Designing a minibinder against an NTF2 family protein

The target is a nuclear transport factor 2 (NTF2) family protein from Flavobacteriaceae, possibly one domain of a longer chain. The site is a face of beta strands and nearby loops, met by the fourth and fifth helices of an 80-residue binder.

Target sequence: MTKINIQADCNNAPKKEFLKDFNIAFASADTDFLLNHVDENIQWTIYGDKKIEGKKHFEKAILEMKNYVADEMNIFTIITHGVEAAVNGSMKIKDSIYNFCDIYQFKSLGVKPLQKCILMLSKKIRP

Starting binder: GLLSPEEQKELIKKFEEEEITKELGMSVDEIIEKVKKDKSLYDEFSLLLLAVYAMYTNYGVMTKEEVGQFIIQFLKEELN

Predicted structure:
């Protein structure tokens, strides 16, 4: 099971609470949650790797993630502004630790669905 | 918004300005001018800068070099 540590203060803000839950779902490969909260035309970009367009391709990508469930996740900061947001943290997957910073765009001023997700990862050089 | 253009410049200068400008082939002023032209990109970049600044200052989990690499990666992908 993924060990979760939330250091970010969500301040009872619905968008911050949602992004917390979305990232927890991502780390634990909760594919049903992820699929139910992205737009049909979701754009998911992993910088330096690949760009995925559309919910069907997004579904295939997240199903493969079930092989890479994180052992630990820290969420340090959640920032929202208009329809955009950023989340940063770290993940431990097997013997590697990754720092991440994600940029999100909601389809509307509401909380859901996400229409754009950019993931930036940096593998920590040994502590 | 979240950051003025001057605040964006200050954060870039804090995080490996020489490496960022070298990798992009642009001065900081040129970078800001390009980012300013697109409101969504401007807001996304402001969010990135605030997020990596927090990782560096508040949590101590990133070096300046690592922050600089996130900035470079974002700008290379978005500014062609």
């Amino acid at each position: 099971m993924t060990k979760i540590n939330i250091q970010a203060d969500c301040n009872n803000a619905p968008k911050k609470e949602f992004l917390k839950d979305f990232n927890i779902a991502f780390a634990s490969a909760d594919t049903d949650f992820l699929l139910n909260h992205v737009d049909e035309n979701i754009q998911w970009t992993i910088y330096g790797d690949k760009k995925i367009e559309g919910k069907k391709h997004f579904e295939k990508a997240i199903l493969e993630m079930k092989n890479y469930v994180a052992d630990e996740m820290n969420i340090f900061t959640i920032i929202t502004h208009g329809v955009e947001a950023a989340v940063n943290g770290s993940m431990k997957i097997k013997d590697s630790i990754y720092n991440f910073c994600d940029i999100y765009q909601f389809k509307s001023l509401g909380v859901k669905p996400l229409q754009k997700c950019i993931l930036m990862l940096s593998k920590k050089i040994r502590p | 918004g979240l950051l003025s253009p001057e605040e964006q410049k200050e954060l870039i200068k804090k995080f490996e300005e020489e490496e960022i400008t070298k990798e992009l082939g642009m001065s900081v002023d040129e970078i800001i001018e390009k980012v300013k032209k697109d409101k969504s990109l401007y807001d996304e970049f402001s969010l990135l800068l605030l997020a990596v600044y927090a990782m560096y200052t508040n949590y101590g989990v990133m070096t300046k070099e690592e922050v600089g690499q996130f900035i470079i990666q974002f700008l290379k992908e978005e500014l062609n």

All structures and binding effects here come from computation, not experiment. Each mutant is compared with the parent, the best design so far.

The first mutant has proline in place of the binder's Leu47, which rests on target Ile79, Glu84, Ala85 and Ala86, and alanine in place of Glu78, which hydrogen-bonds to target Tyr47. Predicted affinity falls sharply. No reliable pose emerges; proline probably disrupts the helix, though either mutation could contribute.

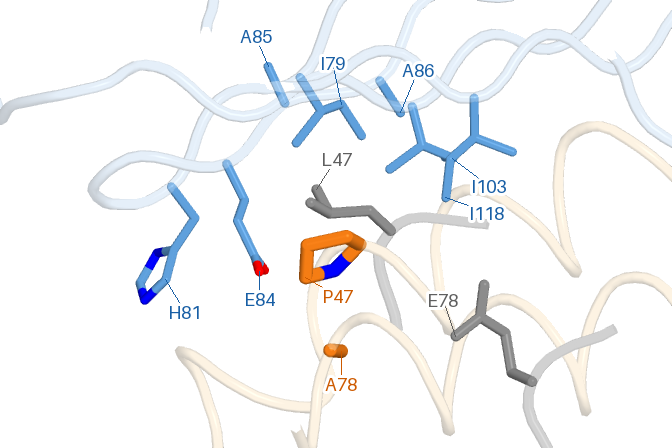
Proline at 47 and alanine at 78, with target Ile79, Glu84 and Ala86; old side chains are gray, new ones orange and target residues blue. Here and below, any dashes link polar atoms that lie close in one sampled model; only those that persist from model to model count as bonds in the text.

Next come glutamate in place of Met55, which touches target Phe76, Asn88, Gly89 and Asn99, and tryptophan in place of Gln73, which touches target Tyr47. This one is dropped, with weaker predicted binding. Tryptophan reaches more of the target, but glutamate keeps only Asn88, and a new hydrogen bond there may not repay the lost packing.

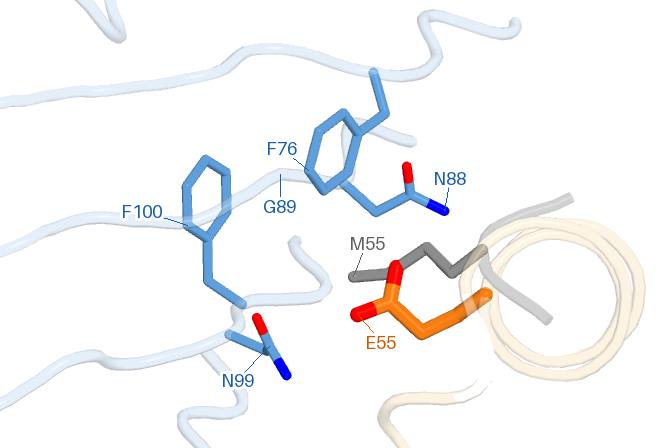
Glutamate in place of Met55, with target Phe76, Asn88 and Asn99.

With glutamate alone in place of Leu47, the residue over target Ile79 and Ala86, the modeled complex is greatly destabilized. It has no dependable pose, likely because a charge suits this greasy patch poorly, especially beside target Glu84.

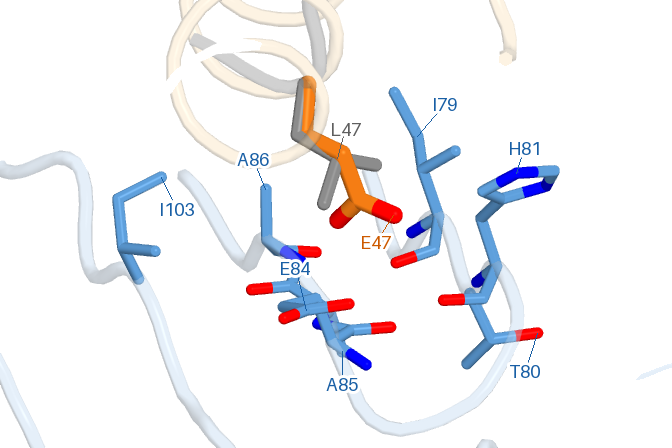
Glutamate in place of Leu47, laid onto the parent's pose by target Ile79, Glu84 and Ala86.

Another mutant puts tyrosine in place of that same Leu47 and lysine in place of Gln73, next to target Tyr47. Predicted affinity goes far down. The pose is again uncertain; the ring may fit badly, but lysine's share is unknown.

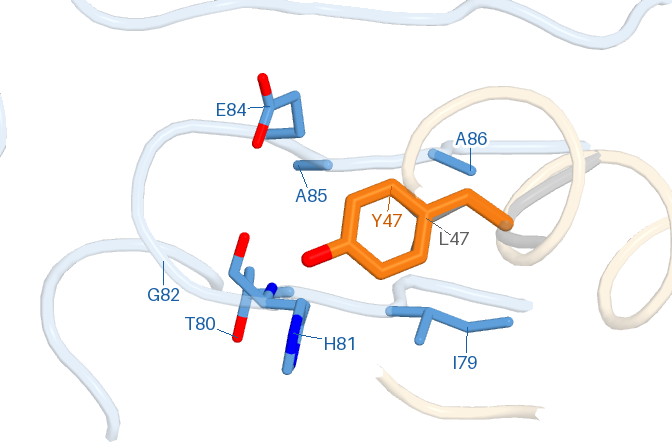
Tyrosine in place of Leu47, laid onto the parent's pose by target Ile79, His81 and Glu84.

Now serine goes in place of Tyr53, which has no steady target contact, and leucine in place of Phe70, which spans target Asn99 to Cys101 and Met120 to Ser122. This is a keeper, predicted to bind better, and becomes the parent. Leucine touches only Met120, while binder Val52 gains target Cys101 and Tyr59 bonds to target Thr77. Less bulk may let the helices settle differently, but neither mutation can be credited alone.

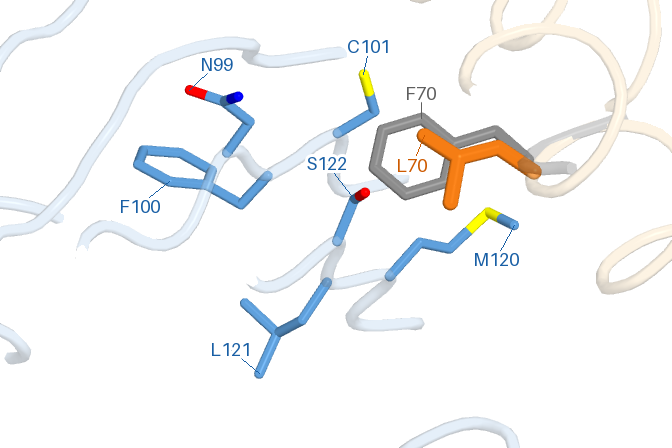
Leucine in place of Phe70, with target Asn99, Cys101 and Met120.

Arginine goes in place of Glu44, which touches target Ile103 and pairs with Lys116 near Glu84. With it comes glutamate in place of Tyr59, which packs on target Phe76 and hydrogen-bonds to its backbone and to Thr77. The modeled complex is destabilized. Arginine faces the like charge of Lys116, and glutamate gives up the tyrosine's contacts; either could hurt.

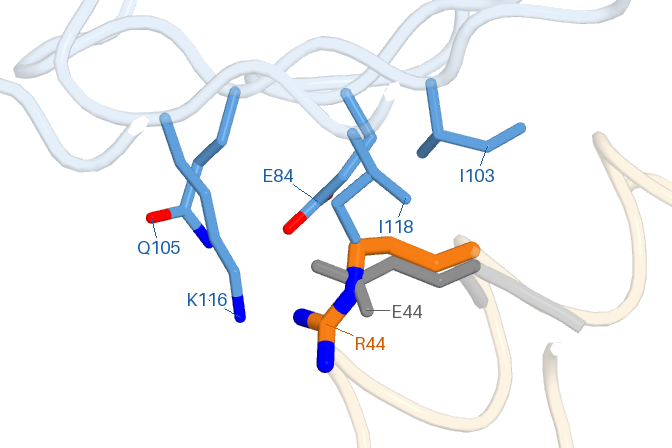
Arginine in place of Glu44, with target Glu84, Ile103 and Lys116.

The next mutant has tyrosine in place of Leu50, which grazes target Ile79, and glutamine in place of Val61, a loop residue against target Phe76 and Asn99. Predicted affinity drops steeply. Tyrosine packs against Ile79, but glutamine loses Asn99, and binder Ala51 loses its backbone bond to target Asn88, suggesting a disturbed fit.

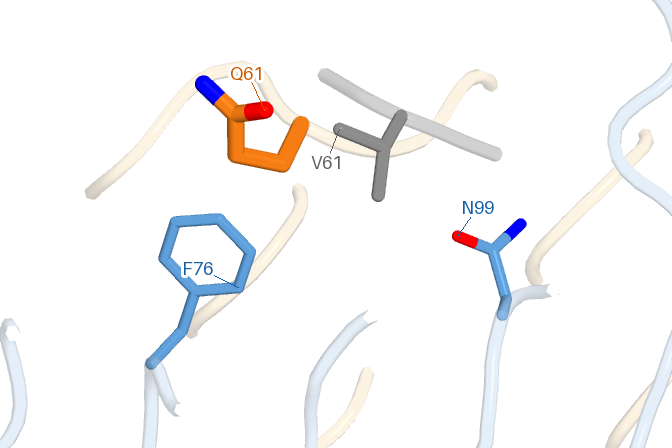
Glutamine in place of Val61, with target Phe76 and Asn99.

Methionine in place of Glu44 alters the residue between target Glu84, Ile103 and Lys116. It is kept as the new parent, with stronger predicted binding. Methionine lies against Glu84 and Ile103. Removing the repulsion from Glu84 while covering a hydrophobic residue apparently outweighs the lost salt bridge.

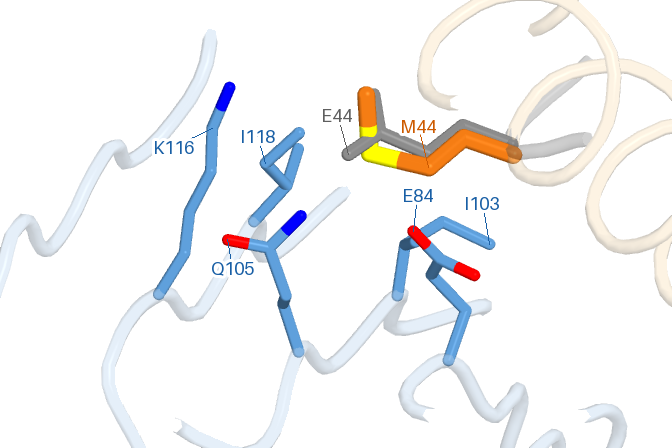
Methionine in place of Glu44, with target Glu84, Ile103 and Lys116.

When asparagine is modeled in place of Gln73, which leans on target Tyr47, the complex is less stable. The contact survives, so it offers no explanation, though asparagine is generally less comfortable in helices.

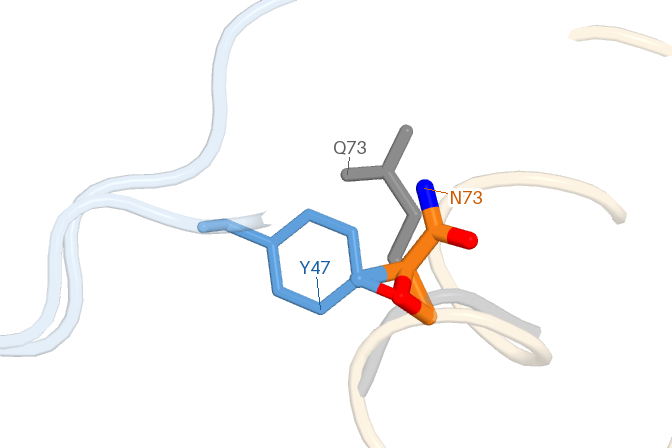
Asparagine in place of Gln73, with target Tyr47.

Leucine in place of Phe74 changes another neighbor of target Tyr47. Predicted affinity plunges. Leucine still touches Tyr47 and adds target Met120, but binder Val52 and Met55 lose target Cys101. The aromatic ring may help position both helices.

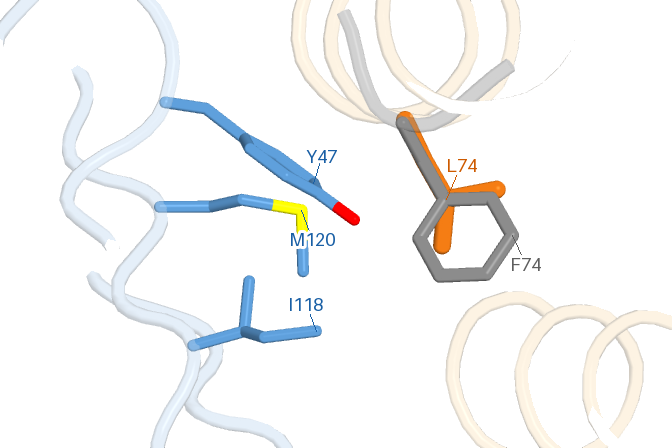
Leucine in place of Phe74, with target Tyr47, Ile118 and Met120.

Next is leucine in place of Ala51, whose backbone bonds to target Asn88. It is discarded, with poorer predicted binding. Leucine keeps the bond and adds target residues including Ile79, Ala86 and Cys101, yet contacts slip elsewhere. The extra bulk probably crowds a close fit.

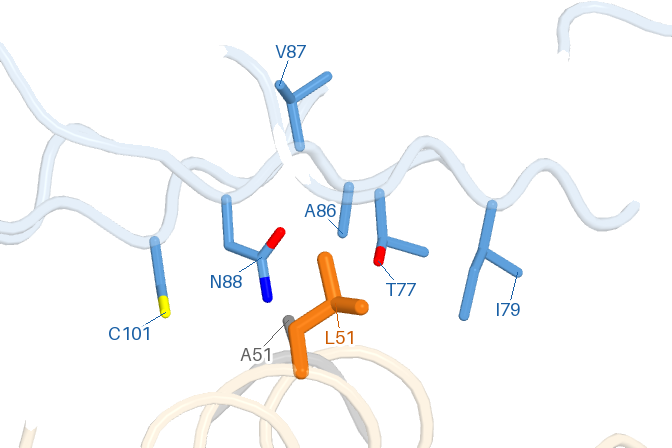
Leucine in place of Ala51, with target Ile79, Ala86, Asn88 and Cys101.

Isoleucine goes in place of Ser40, which hydrogen-bonds to target Glu84 and Gln105, and phenylalanine in place of Leu47, over target Ile79 and Ala86. The modeled complex is strongly destabilized. Isoleucine cannot make serine's bonds, and phenylalanine spreads to target His81, which binder Asp43 loses. Lost bonds, crowding or both may be responsible.

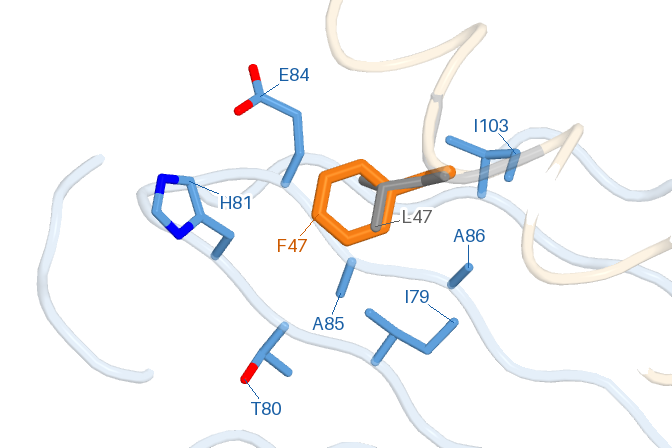
Phenylalanine in place of Leu47, with target Ile79, His81 and Ala86.

Arginine in place of Tyr59, the partner of target Phe76 and Thr77, is combined with leucine in place of Phe74, beside target Tyr47. Predicted affinity is much lower. Arginine finds no lasting contact, and leucine swaps Tyr47 for Met120. The leucine was already costly alone, so arginine's effect is unclear.

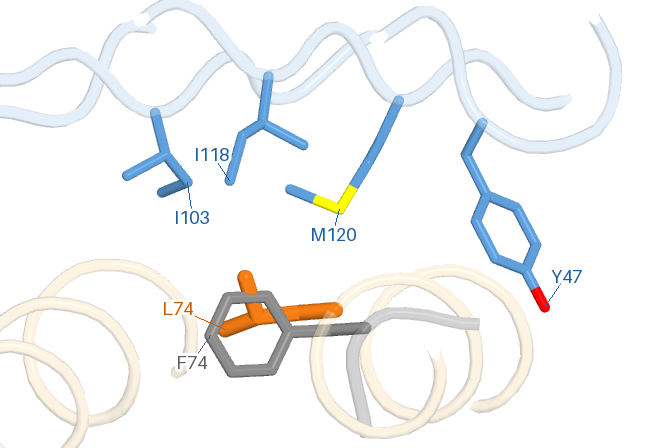
Leucine in place of Phe74, with target Tyr47, Ile103 and Met120.

Then come glutamate in place of Asn58 and alanine in place of Gly68, neither in steady contact with the target. This mutant is predicted to bind better and takes over as parent. The new residues make no steady contact either. Both favor helices more than those they replace, so a firmer binder is a plausible reason.

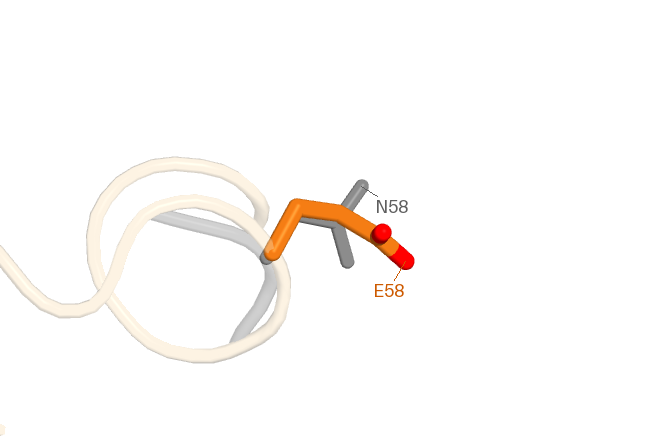
Glutamate in place of Asn58, with no target residue near enough to draw.

With tryptophan in place of Tyr59, against target Phe76 and Thr77, the modeled complex loses stability. Tryptophan keeps the packing and the Thr77 bond and adds target Gln7, but misses the backbone bond to Phe76, which probably matters.

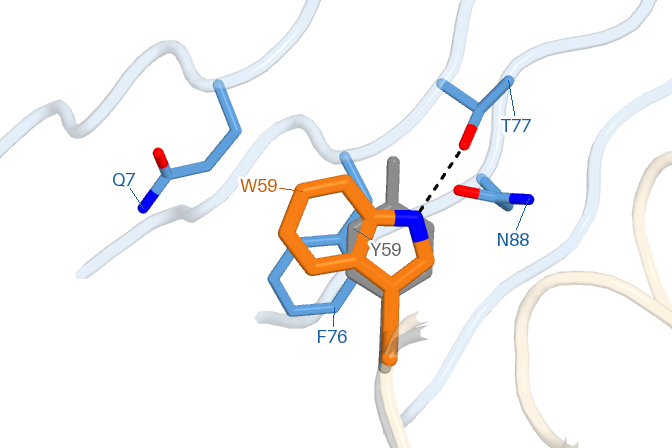
Tryptophan in place of Tyr59, with target Gln7, Phe76 and Thr77.

Histidine goes in place of Met55, now touching target Phe76, Asn88, Asn99 and Cys101, and tyrosine in place of Glu77, by target Tyr47. Predicted affinity falls a long way. Tyrosine retains that contact, while histidine, like glutamate earlier, holds only Asn88. Polar residues seem poor substitutes at 55, though neither is tested alone.

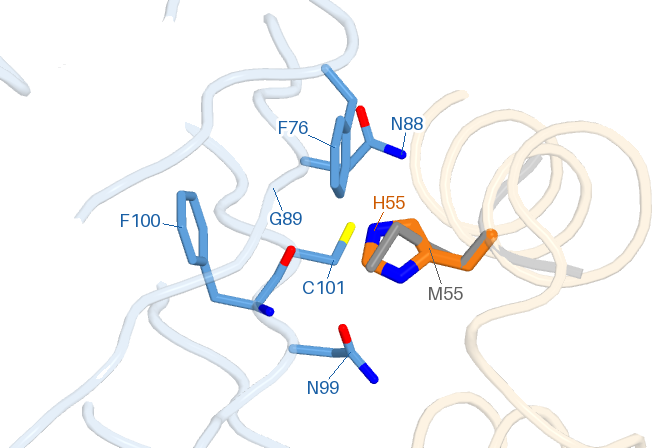
Histidine in place of Met55, with target Phe76, Asn88 and Cys101.

In the binder's loop, lysine goes in place of Val61, against target Phe76 and Asn99, and serine in place of Met62, against Asn99. The pair is dropped, with far weaker predicted binding. Serine bonds to Asn99, but lysine loses it, and binder Met55 and Tyr59 shed contacts too. The loop may need its hydrophobic residues to sit properly.

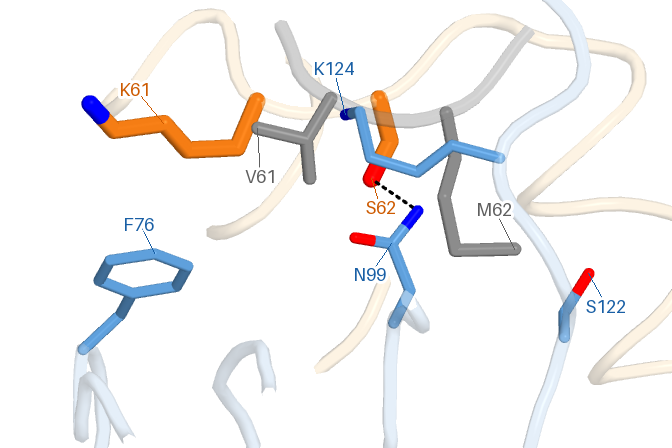
Lysine at 61 and serine at 62, with target Phe76, Asn99 and Lys124.

When glutamate alone is modeled in place of Tyr59, the partner of target Phe76 and Thr77, the complex is severely destabilized. Glutamate makes no stable contact, which suggests that the ring and its hydrogen bonds anchor this end of the helix.

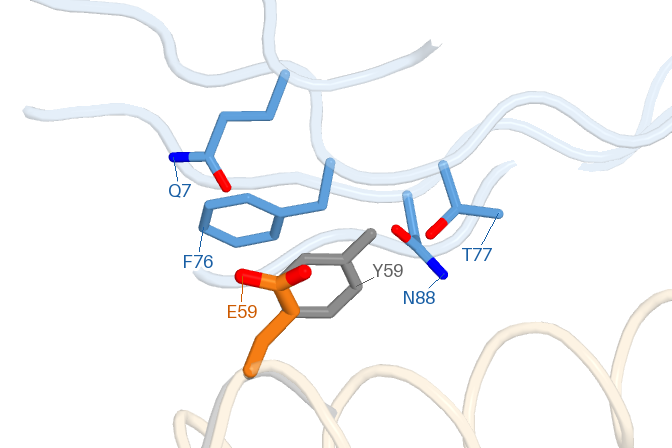
Glutamate in place of Tyr59, with target Gln7, Phe76 and Thr77.

The best design carries Met44, Ser53, Glu58, Ala68 and Leu70. Its interface is modeled with confidence, and its predicted binding is far better than that of the start.

Final binder: GLLSPEEQKELIKKFEEEEITKELGMSVDEIIEKVKKDKSLYDMFSLLLLAVSAMYTEYGVMTKEEVAQLIIQFLKEELN

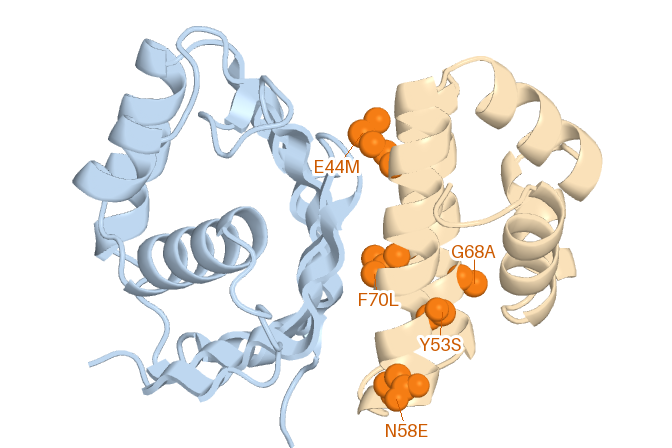
The final complex, with the target pale blue, the binder pale orange and the changed side chains as orange spheres.

For this target, the predictions favor a close, largely hydrophobic fit along the strands. That means binder Leu47 over target Ile79 and Ala86, a small residue at 51, methionine rather than glutamate at 44 against target Ile103, and Met55 across target Phe76 and Cys101. They also favor Tyr59 bonded to target Phe76 and Thr77, and Phe74 and Gln73 beside target Tyr47.

Evidence from paired mutations is less certain, but supports Ser40 bonded to target Glu84 and Gln105, Val61 and Met62 against target Asn99, Leu70 on target Met120, and helix-friendly residues away from the interface. The predictions argue against glutamate at binder positions 47 and 59, polar replacements at 55 and 61, and extra bulk at 47 or 51, even when it touches more of the target.